A nanobody against the RCK C-terminal domain of BT_1229

The surface covered by this nanobody was made mostly of beta strands, with nonpolar side chains lying among charged ones and a few loop residues completing the site. It belonged to the RCK C-terminal domain of BT_1229, an uncharacterized transporter from Bacteroides thetaiotaomicron. Nothing was measured at the bench; every structure and outcome here was computed.

The target sequence was: EDLEIKEKDDANKTFIAAFQVHNPAIFNKSIKDIAQMSYPKFVISRLWRDGHVSIPTSDKVLKEGDRLLVITAEKNVLALTVLFGE

The starting nanobody, of 126 residues, was: EVQLVESGGGLVQPGGSLRLSCAASGRTFFFFVMAWYRQAPGKGRELVAGIFVEGPTEYADSVKGRFTISRDNAKNTLYLQMNSLRPEDTAVYYCVAAKRFSTFDLRLREETFDYWGQGTLVTVSS

Co-folded model of the target and the binder:
């Protein structure tokens, strides 16, 4: 019976989560600086801004309304929702 | 407090066409995946079509070649073009969306979707 194992594995598994930047605390901060705050670890795989998509570097500065695809563990999605604001 | 609102349902004869639209209200407009579910009278909910933010689509076998899902990411609007409609397509159609997607289960299951619209009724009848 794998049900107990699947439940625990599901909590730790990697998710792709979509966020939109609405938290004023991170406006105009670089991804590097945001990553040093007291929040769970994340990787931003895509950024949409003004109709353009890119793979951002750690020096990229985030702005209000940026749309992000973020790789993280399922357990971290709620905390990252607080960090990004949506 | 994202609210999904469907429109475009109605009564149509067999062989006819309808276009459903779904708009998100509120300030959260970015979803990793959106889809249409439907529920016929007395039946369970079933996936009709899904579309991922980067473009890939999935369709139920029963609608392939007849229905086309699309999304406008700038407007956060989801569409379903339904052609060659049949009586068995009669159902309440729900717009659904998710902000997250599991990399360990790649199927579009009902529990994937955290956001559900109230539904729009499509009736296909002579």
């Amino acid at each position: 019976e794998d049900l107990e194992i699947k439940e625990k594995d599901d909590a730790n598994k990697t998710f792709i989560a979509a966020f939109q930047v609405h938290n004023p605390a991170i406006f105009n901060k670089s991804i590097k600086d945001i990553a040093q705050m007291s929040y769970p670890k994340f990787v931003i795989s895509r950024l949409w801004r003004d109709g353009h998509v890119s793979i951002p570097t750690s020096d990229k500065v985030l702005k209000e309304g940026d749309r992000l695809l973020v790789i993280t563990a399922e357990k971290n999605v709620l905390a990252l929702t607080v960090l990004f604001g949506e | 407090e994202v609210q999904l609102v469907e429109s475009g349902g109605g009564l149509v004869q067999p062989g006819g066409s309808l276009r459903l639209s779904c708009a998100a209200s509120g300030r959260t407009f970015f979803f990793f995946v959106m889809a249409w579910y439907r529920q016929a009278p007395g039946k369970g909910r079933e996936l009709v079509a899904g579309i991922f933010v980067e473009g890939p689509t999935e369709y139920a076998d029963s609608v392939k070649g007849r229905f086309t899902i699309s999304r406008d990411n700038a407007k956060n609007t989801l569409y379903l073009q339904m052609n060659s409609l049949r009586p068995e397509d009669t159902a309440v159609y729900y717009c659904v969306a998710a902000k997250r997607f599991s990399t360990f289960d790649l199927r579009l299951r009902e529990e994937t979707f955290d956001y559900w619209g109230q539904g729009t009724l499509v009736t296909v009848s002579s």

Residues are numbered sequentially along each chain, without an antibody numbering scheme, and CDR1 to CDR3 are the nanobody's binding loops. Each round made one change to the parent, the best nanobody up to that point, and was judged against it.

Round 1 changed lysine 99 to valine in CDR3, and predicted affinity was far lower. Lys99 had made a backbone hydrogen bond with target Ala18, while its side chain bonded to the backbone of target Ala18 and Glu86. With valine, the nanobody could not be placed reliably on the target. A short, nonpolar side chain cannot replace lysine's amino group, which probably explained the loss. Lysine was kept.

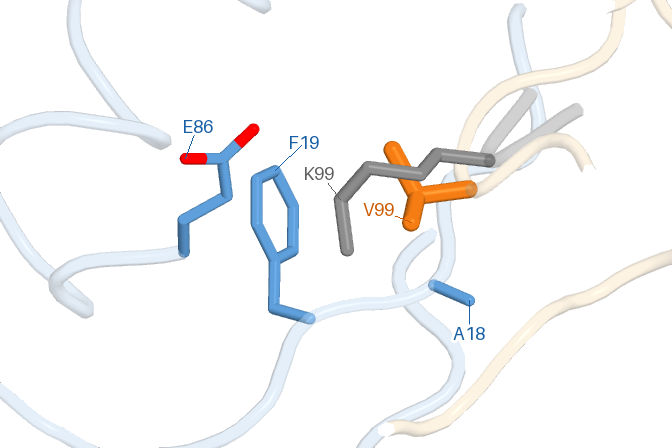
Lysine 99 to valine, with the old side chain in gray, the new one in orange, and target Ala18, Phe19 and Glu86 in blue. In every panel, a dashed line is a polar contact in that particular model; the text goes by what most predictions agree on, which may be fewer bonds.

In round 2, phenylalanine 32 to tyrosine in CDR1 came out far behind in the prediction. Phe32 had rested against target Ile16 and Leu69, whereas the variant had no dependable binding geometry. Tyrosine adds only a hydroxyl, so the likely cost was crowding or burying that polar group against a nonpolar patch.

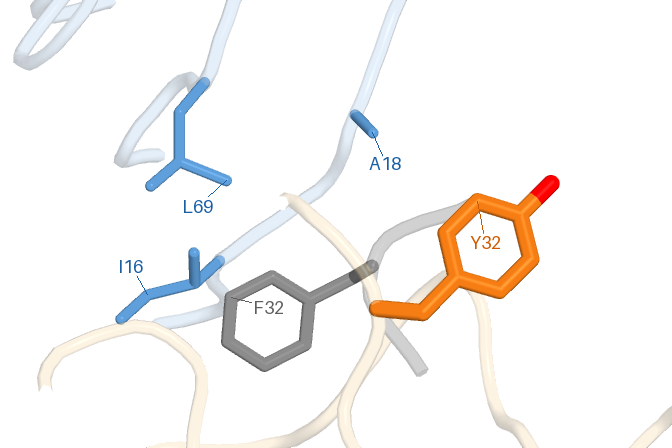
Phenylalanine 32 to tyrosine, beside target Ile16, Ala18 and Leu69.

Round 3 changed valine 53 to glutamate in CDR2, and the variant was predicted to bind much more weakly. The binder's Val53 had lain against target Trp48 and Leu69; with glutamate, no convincing complex emerged. A carboxylate there would presumably give up water and receive little in return from these hydrophobic neighbours.

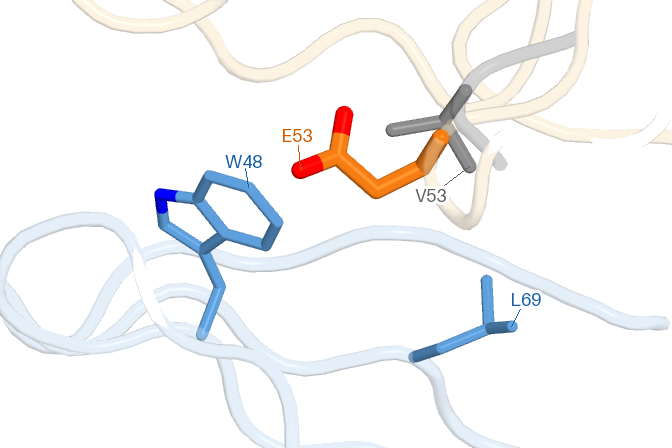
Valine 53 to glutamate, with target Trp48 and Leu69.

With phenylalanine 101 to methionine in CDR3, in round 4, the modelled interface improved greatly. Both residues made the same backbone hydrogen bond with target Ile16. Elsewhere, binder Thr28 gained a hydrogen bond to target Gln20, and the binder's framework residue Asn73 lost one to target Arg67. Flexible methionine may have let the loop settle more easily, but the contacts did not explain so large a gain. This variant became the parent.

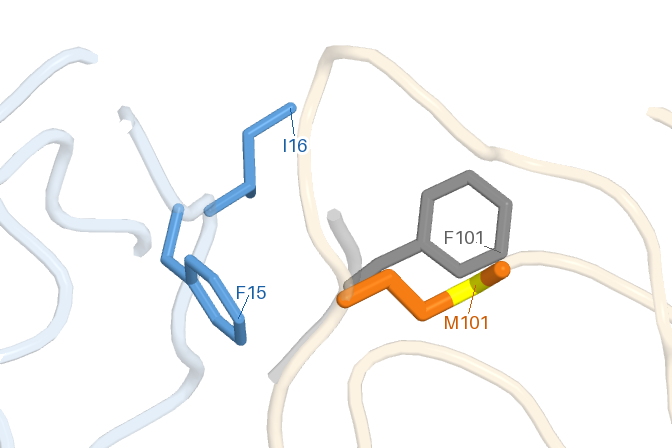
Phenylalanine 101 to methionine, next to target Phe15 and Ile16.

Round 5 changed phenylalanine 30 to tryptophan in CDR1, and predicted affinity was lower. Phe30 had nestled among target Ala18, Phe19, Trp48, Arg67 and Leu68. Tryptophan kept most of that packing and hydrogen bonded to the backbone of target Phe19 and Leu68, while binder Asn73 regained its bond to target Arg67. The larger ring may have fitted less comfortably, at a cost the added hydrogen bonds did not repay. Phenylalanine stayed.

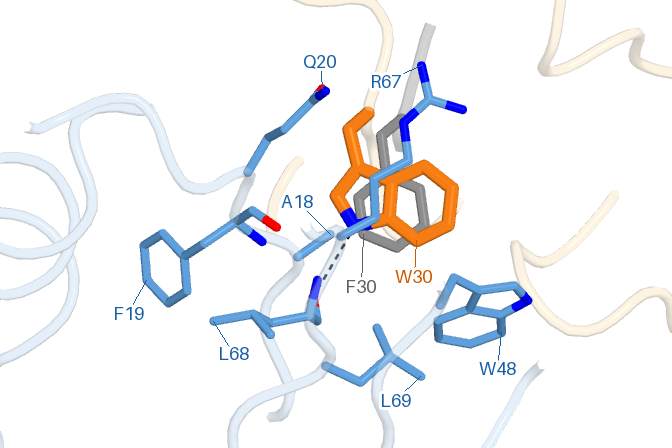
Phenylalanine 30 to tryptophan, among target Ala18, Phe19, Trp48, Arg67 and Leu68.

In round 6, the variant with phenylalanine 104 to serine in CDR3 was predicted to bind more tightly. Phe104 had only grazed target Thr14 in the parent, and serine made no lasting contact. The bond from binder Asn73 to target Arg67 returned, and that from binder Thr28 to target Gln20 disappeared. A small polar residue plausibly suited a position where a hydrophobic ring found little to cover. Ser104 was carried forward with Met101.

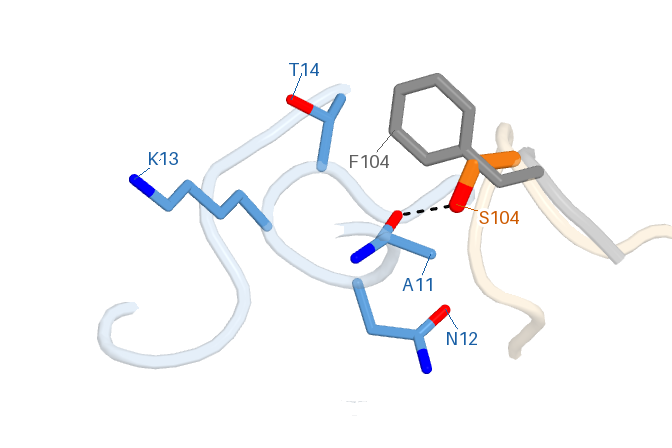
Phenylalanine 104 to serine, near target Ala11, Asn12, Lys13 and Thr14.

Round 7, threonine 103 to leucine in CDR3, left predicted affinity about the same. Thr103 had bonded to the backbone of target Thr14 through both its backbone and its hydroxyl, and had touched target Thr14, Phe15 and Ile16. Leucine preserved the backbone bond, lacked the hydroxyl bond, and exchanged contact with target Phe15 for Ile71. Nonpolar packing may have balanced the lost hydrogen bond. The parent kept threonine.

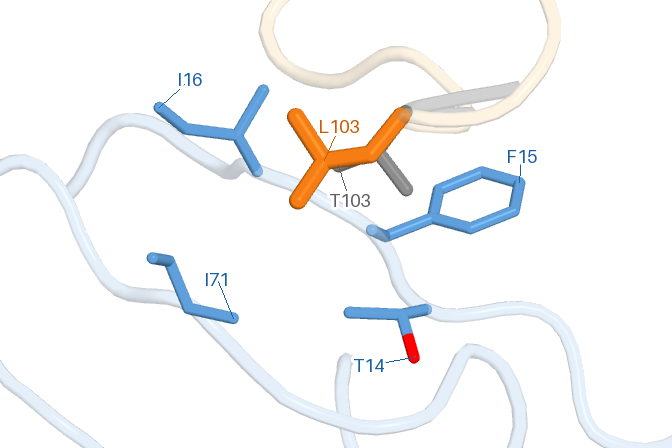
Threonine 103 to leucine, with target Thr14, Phe15, Ile16 and Ile71.

In round 8, threonine 28 to histidine in CDR1 came out roughly level in the prediction. Thr28 had brushed target Gln20 and Glu86. Histidine lay against target His22 and Glu86, and binder Phe30 picked up contact with target Phe19. The extra packing apparently added little, and the change was set aside.

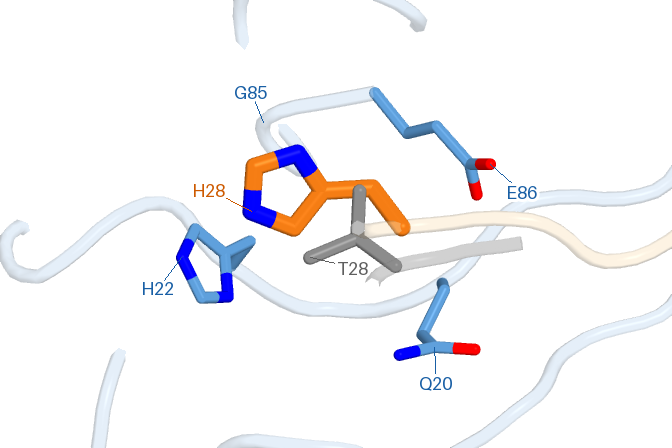
Threonine 28 to histidine, beside target Gln20, His22, Gly85 and Glu86.

Round 9 changed the same threonine 28 to phenylalanine, and the modelled interface was about as good as the parent's. Like histidine, the ring replaced threonine's glancing contacts with packing against target His22 and Glu86, and binder Phe30 again reached target Phe19. Neither ring helped, suggesting that covering these polar loop residues from this position was worth little. Thr28 remained.

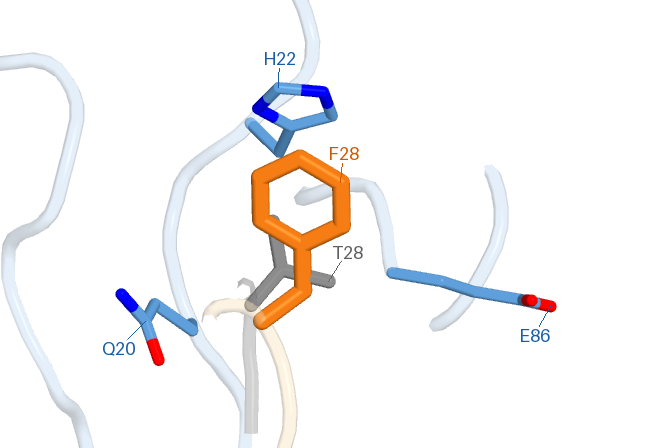
Threonine 28 to phenylalanine, beside target Gln20, His22 and Glu86.

After phenylalanine 32 to valine in round 10, predicted affinity was essentially unchanged. Valine held on to target Ile16 and met Ala17 and Ala18 in place of Leu69. Binder Arg27 gained a backbone hydrogen bond to target Gln20 and contact with target His22, while binder Asn73 lost its bond to target Arg67. Taken with the tyrosine result, this suggested that position 32 needed a nonpolar side chain but could do without a ring. The parent was retained.

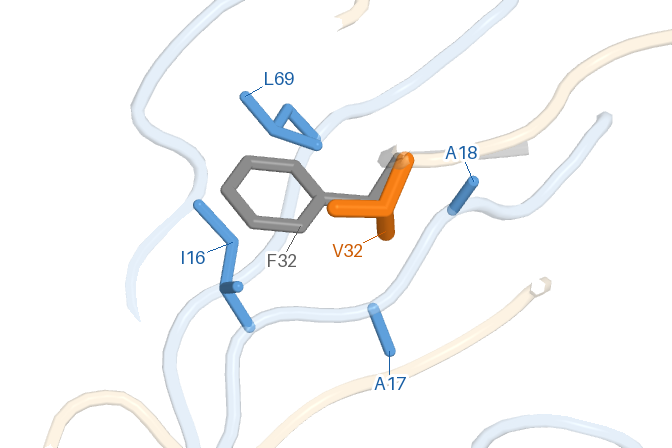
Phenylalanine 32 to valine, with target Ile16, Ala17, Ala18 and Leu69.

Round 11 changed phenylalanine 30 to tyrosine, and the modelled interface deteriorated sharply. The ring still met target Ala18 and Arg67 and gained Phe19, but it lost Trp48 and Leu68. Binder Val53 also parted from target Trp48. New contact between binder Lys99 and target Phe19, and a salt bridge from binder Arg100 to target Glu74, did not compensate. The hydroxyl probably could not be accommodated and displaced the ring.

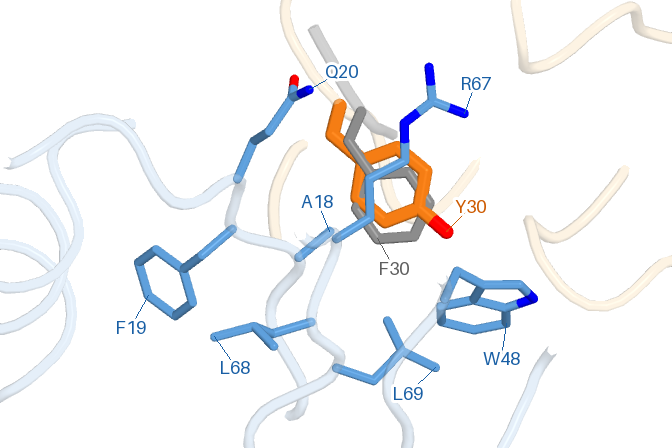
Phenylalanine 30 to tyrosine, among target Ala18, Phe19, Trp48, Arg67 and Leu68.

In round 12, phenylalanine 30 to isoleucine gave far lower predicted affinity. Where Phe30 had fitted against target Ala18, Trp48, Arg67 and Leu68, isoleucine left the nanobody's placement uncertain. Hydrophobicity alone seemed insufficient. With tryptophan and tyrosine also behind, the site appeared to favor a flat, nonpolar ring of phenylalanine's size.

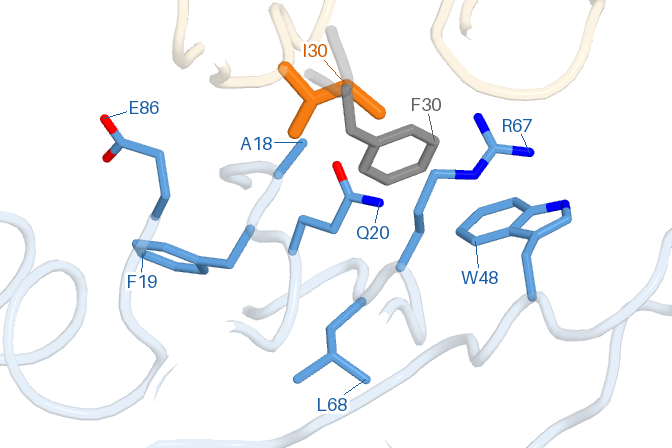
Phenylalanine 30 to isoleucine, with target Ala18, Phe19, Trp48, Arg67 and Leu68.

The variant of round 13, glutamate 54 to arginine in CDR2, was predicted to bind far more weakly. Glu54 had formed a salt bridge with target Arg46 and leaned on target Trp48 and Leu69. No trustworthy complex was obtained with arginine, most likely because reversing the charge turned attraction to Arg46 into repulsion.

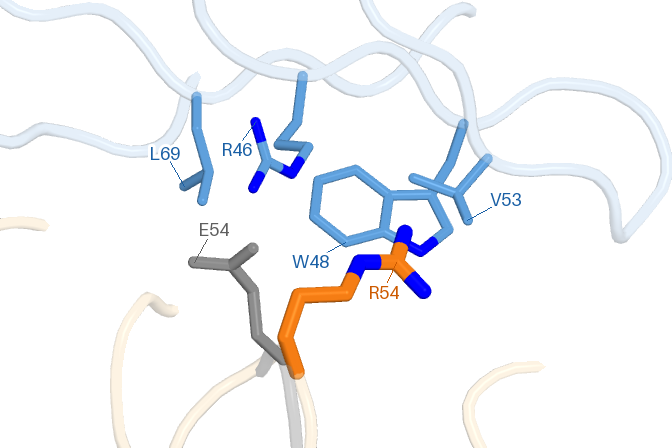
Glutamate 54 to arginine, with the variant laid onto the parent's pose beside target Arg46, Trp48 and Leu69.

Round 14 changed glutamate 54 to proline, which came out behind in the prediction. The salt bridge to target Arg46 and the packing against target Trp48 were gone, leaving a faint contact with target Leu69. The penalty was smaller than with arginine, consistent with losing an attraction without adding a repulsion, although proline may also have constrained the loop. Glutamate was kept.

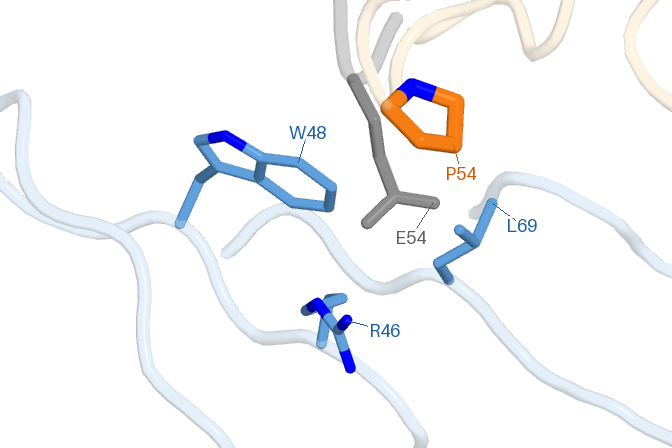
Glutamate 54 to proline, with target Arg46, Trp48 and Leu69.

In round 15, phenylalanine 29 to serine in CDR1 gave higher predicted affinity. Phe29 had only skimmed target Gln20 and Arg67, and serine kept just the light touch on Gln20. Nearby, binder Arg27 gained packing and a backbone hydrogen bond with target His22, and binder Thr28 settled against target Glu86. Removing a bulky, little-used ring may have let these neighbours approach the target. This variant became the parent.

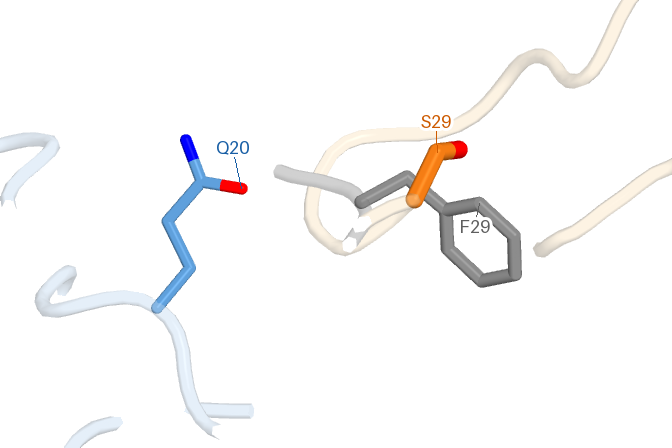
Phenylalanine 29 to serine, near target Gln20.

Round 16 changed arginine 27 to lysine in CDR1, and the variant was predicted to bind about as tightly as the parent. Lysine kept the backbone hydrogen bond to target His22, but lost arginine's packing on that residue and its bond to the backbone of target Gly85. Those side-chain contacts therefore seemed to contribute little. Arginine stayed.

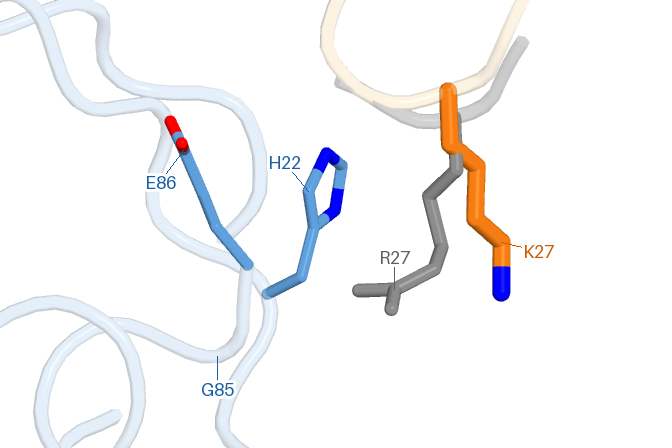
Arginine 27 to lysine, with target His22, Gly85 and Glu86.

The best design of the series was that of round 15, which combined phenylalanine 29 to serine, phenylalanine 101 to methionine and phenylalanine 104 to serine. It came out far ahead of the start in the prediction, with a confidently modelled interface.

Its sequence was: EVQLVESGGGLVQPGGSLRLSCAASGRTSFFFVMAWYRQAPGKGRELVAGIFVEGPTEYADSVKGRFTISRDNAKNTLYLQMNSLRPEDTAVYYCVAAKRMSTSDLRLREETFDYWGQGTLVTVSS

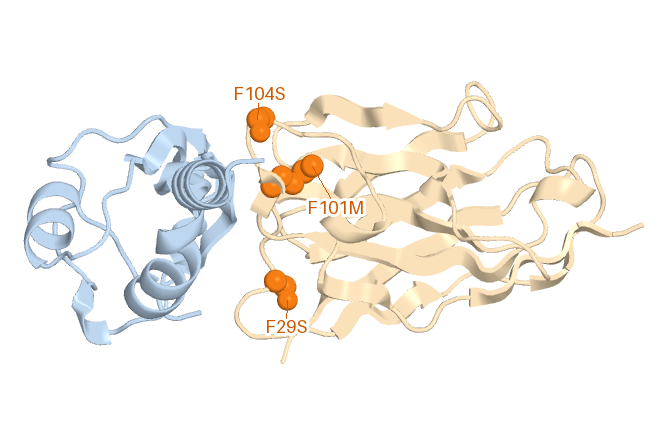
The whole final complex, with the target in pale blue, the binder in pale orange and the side chains that differ from the start as orange spheres.

Against this target, the predictions favored a closely fitted nonpolar core supported by charged residues. In the binder, that meant phenylalanine at 30 against target Ala18, Trp48, Arg67 and Leu68, phenylalanine or valine at 32 against target Ile16, and valine at 53 against target Trp48 and Leu69. Glutamate at 54 paired with target Arg46, and lysine at 99 formed a salt bridge with target Glu86 in the final model. The backbone of binder residues 99, 101 and 103 bonded along the target strand at Ala18, Ile16 and Thr14.

Around that core, the predictions preferred methionine to phenylalanine at binder position 101, and serine at 29 and 104, where rings had scarcely reached the target. They were indifferent to the changes tried at 27, 28 and 103. They argued against adding a hydroxyl to the ring at 30 or 32, altering the size or shape of 30, placing a negative charge at 53, and removing the charge at 54 or 99 or reversing it at 54.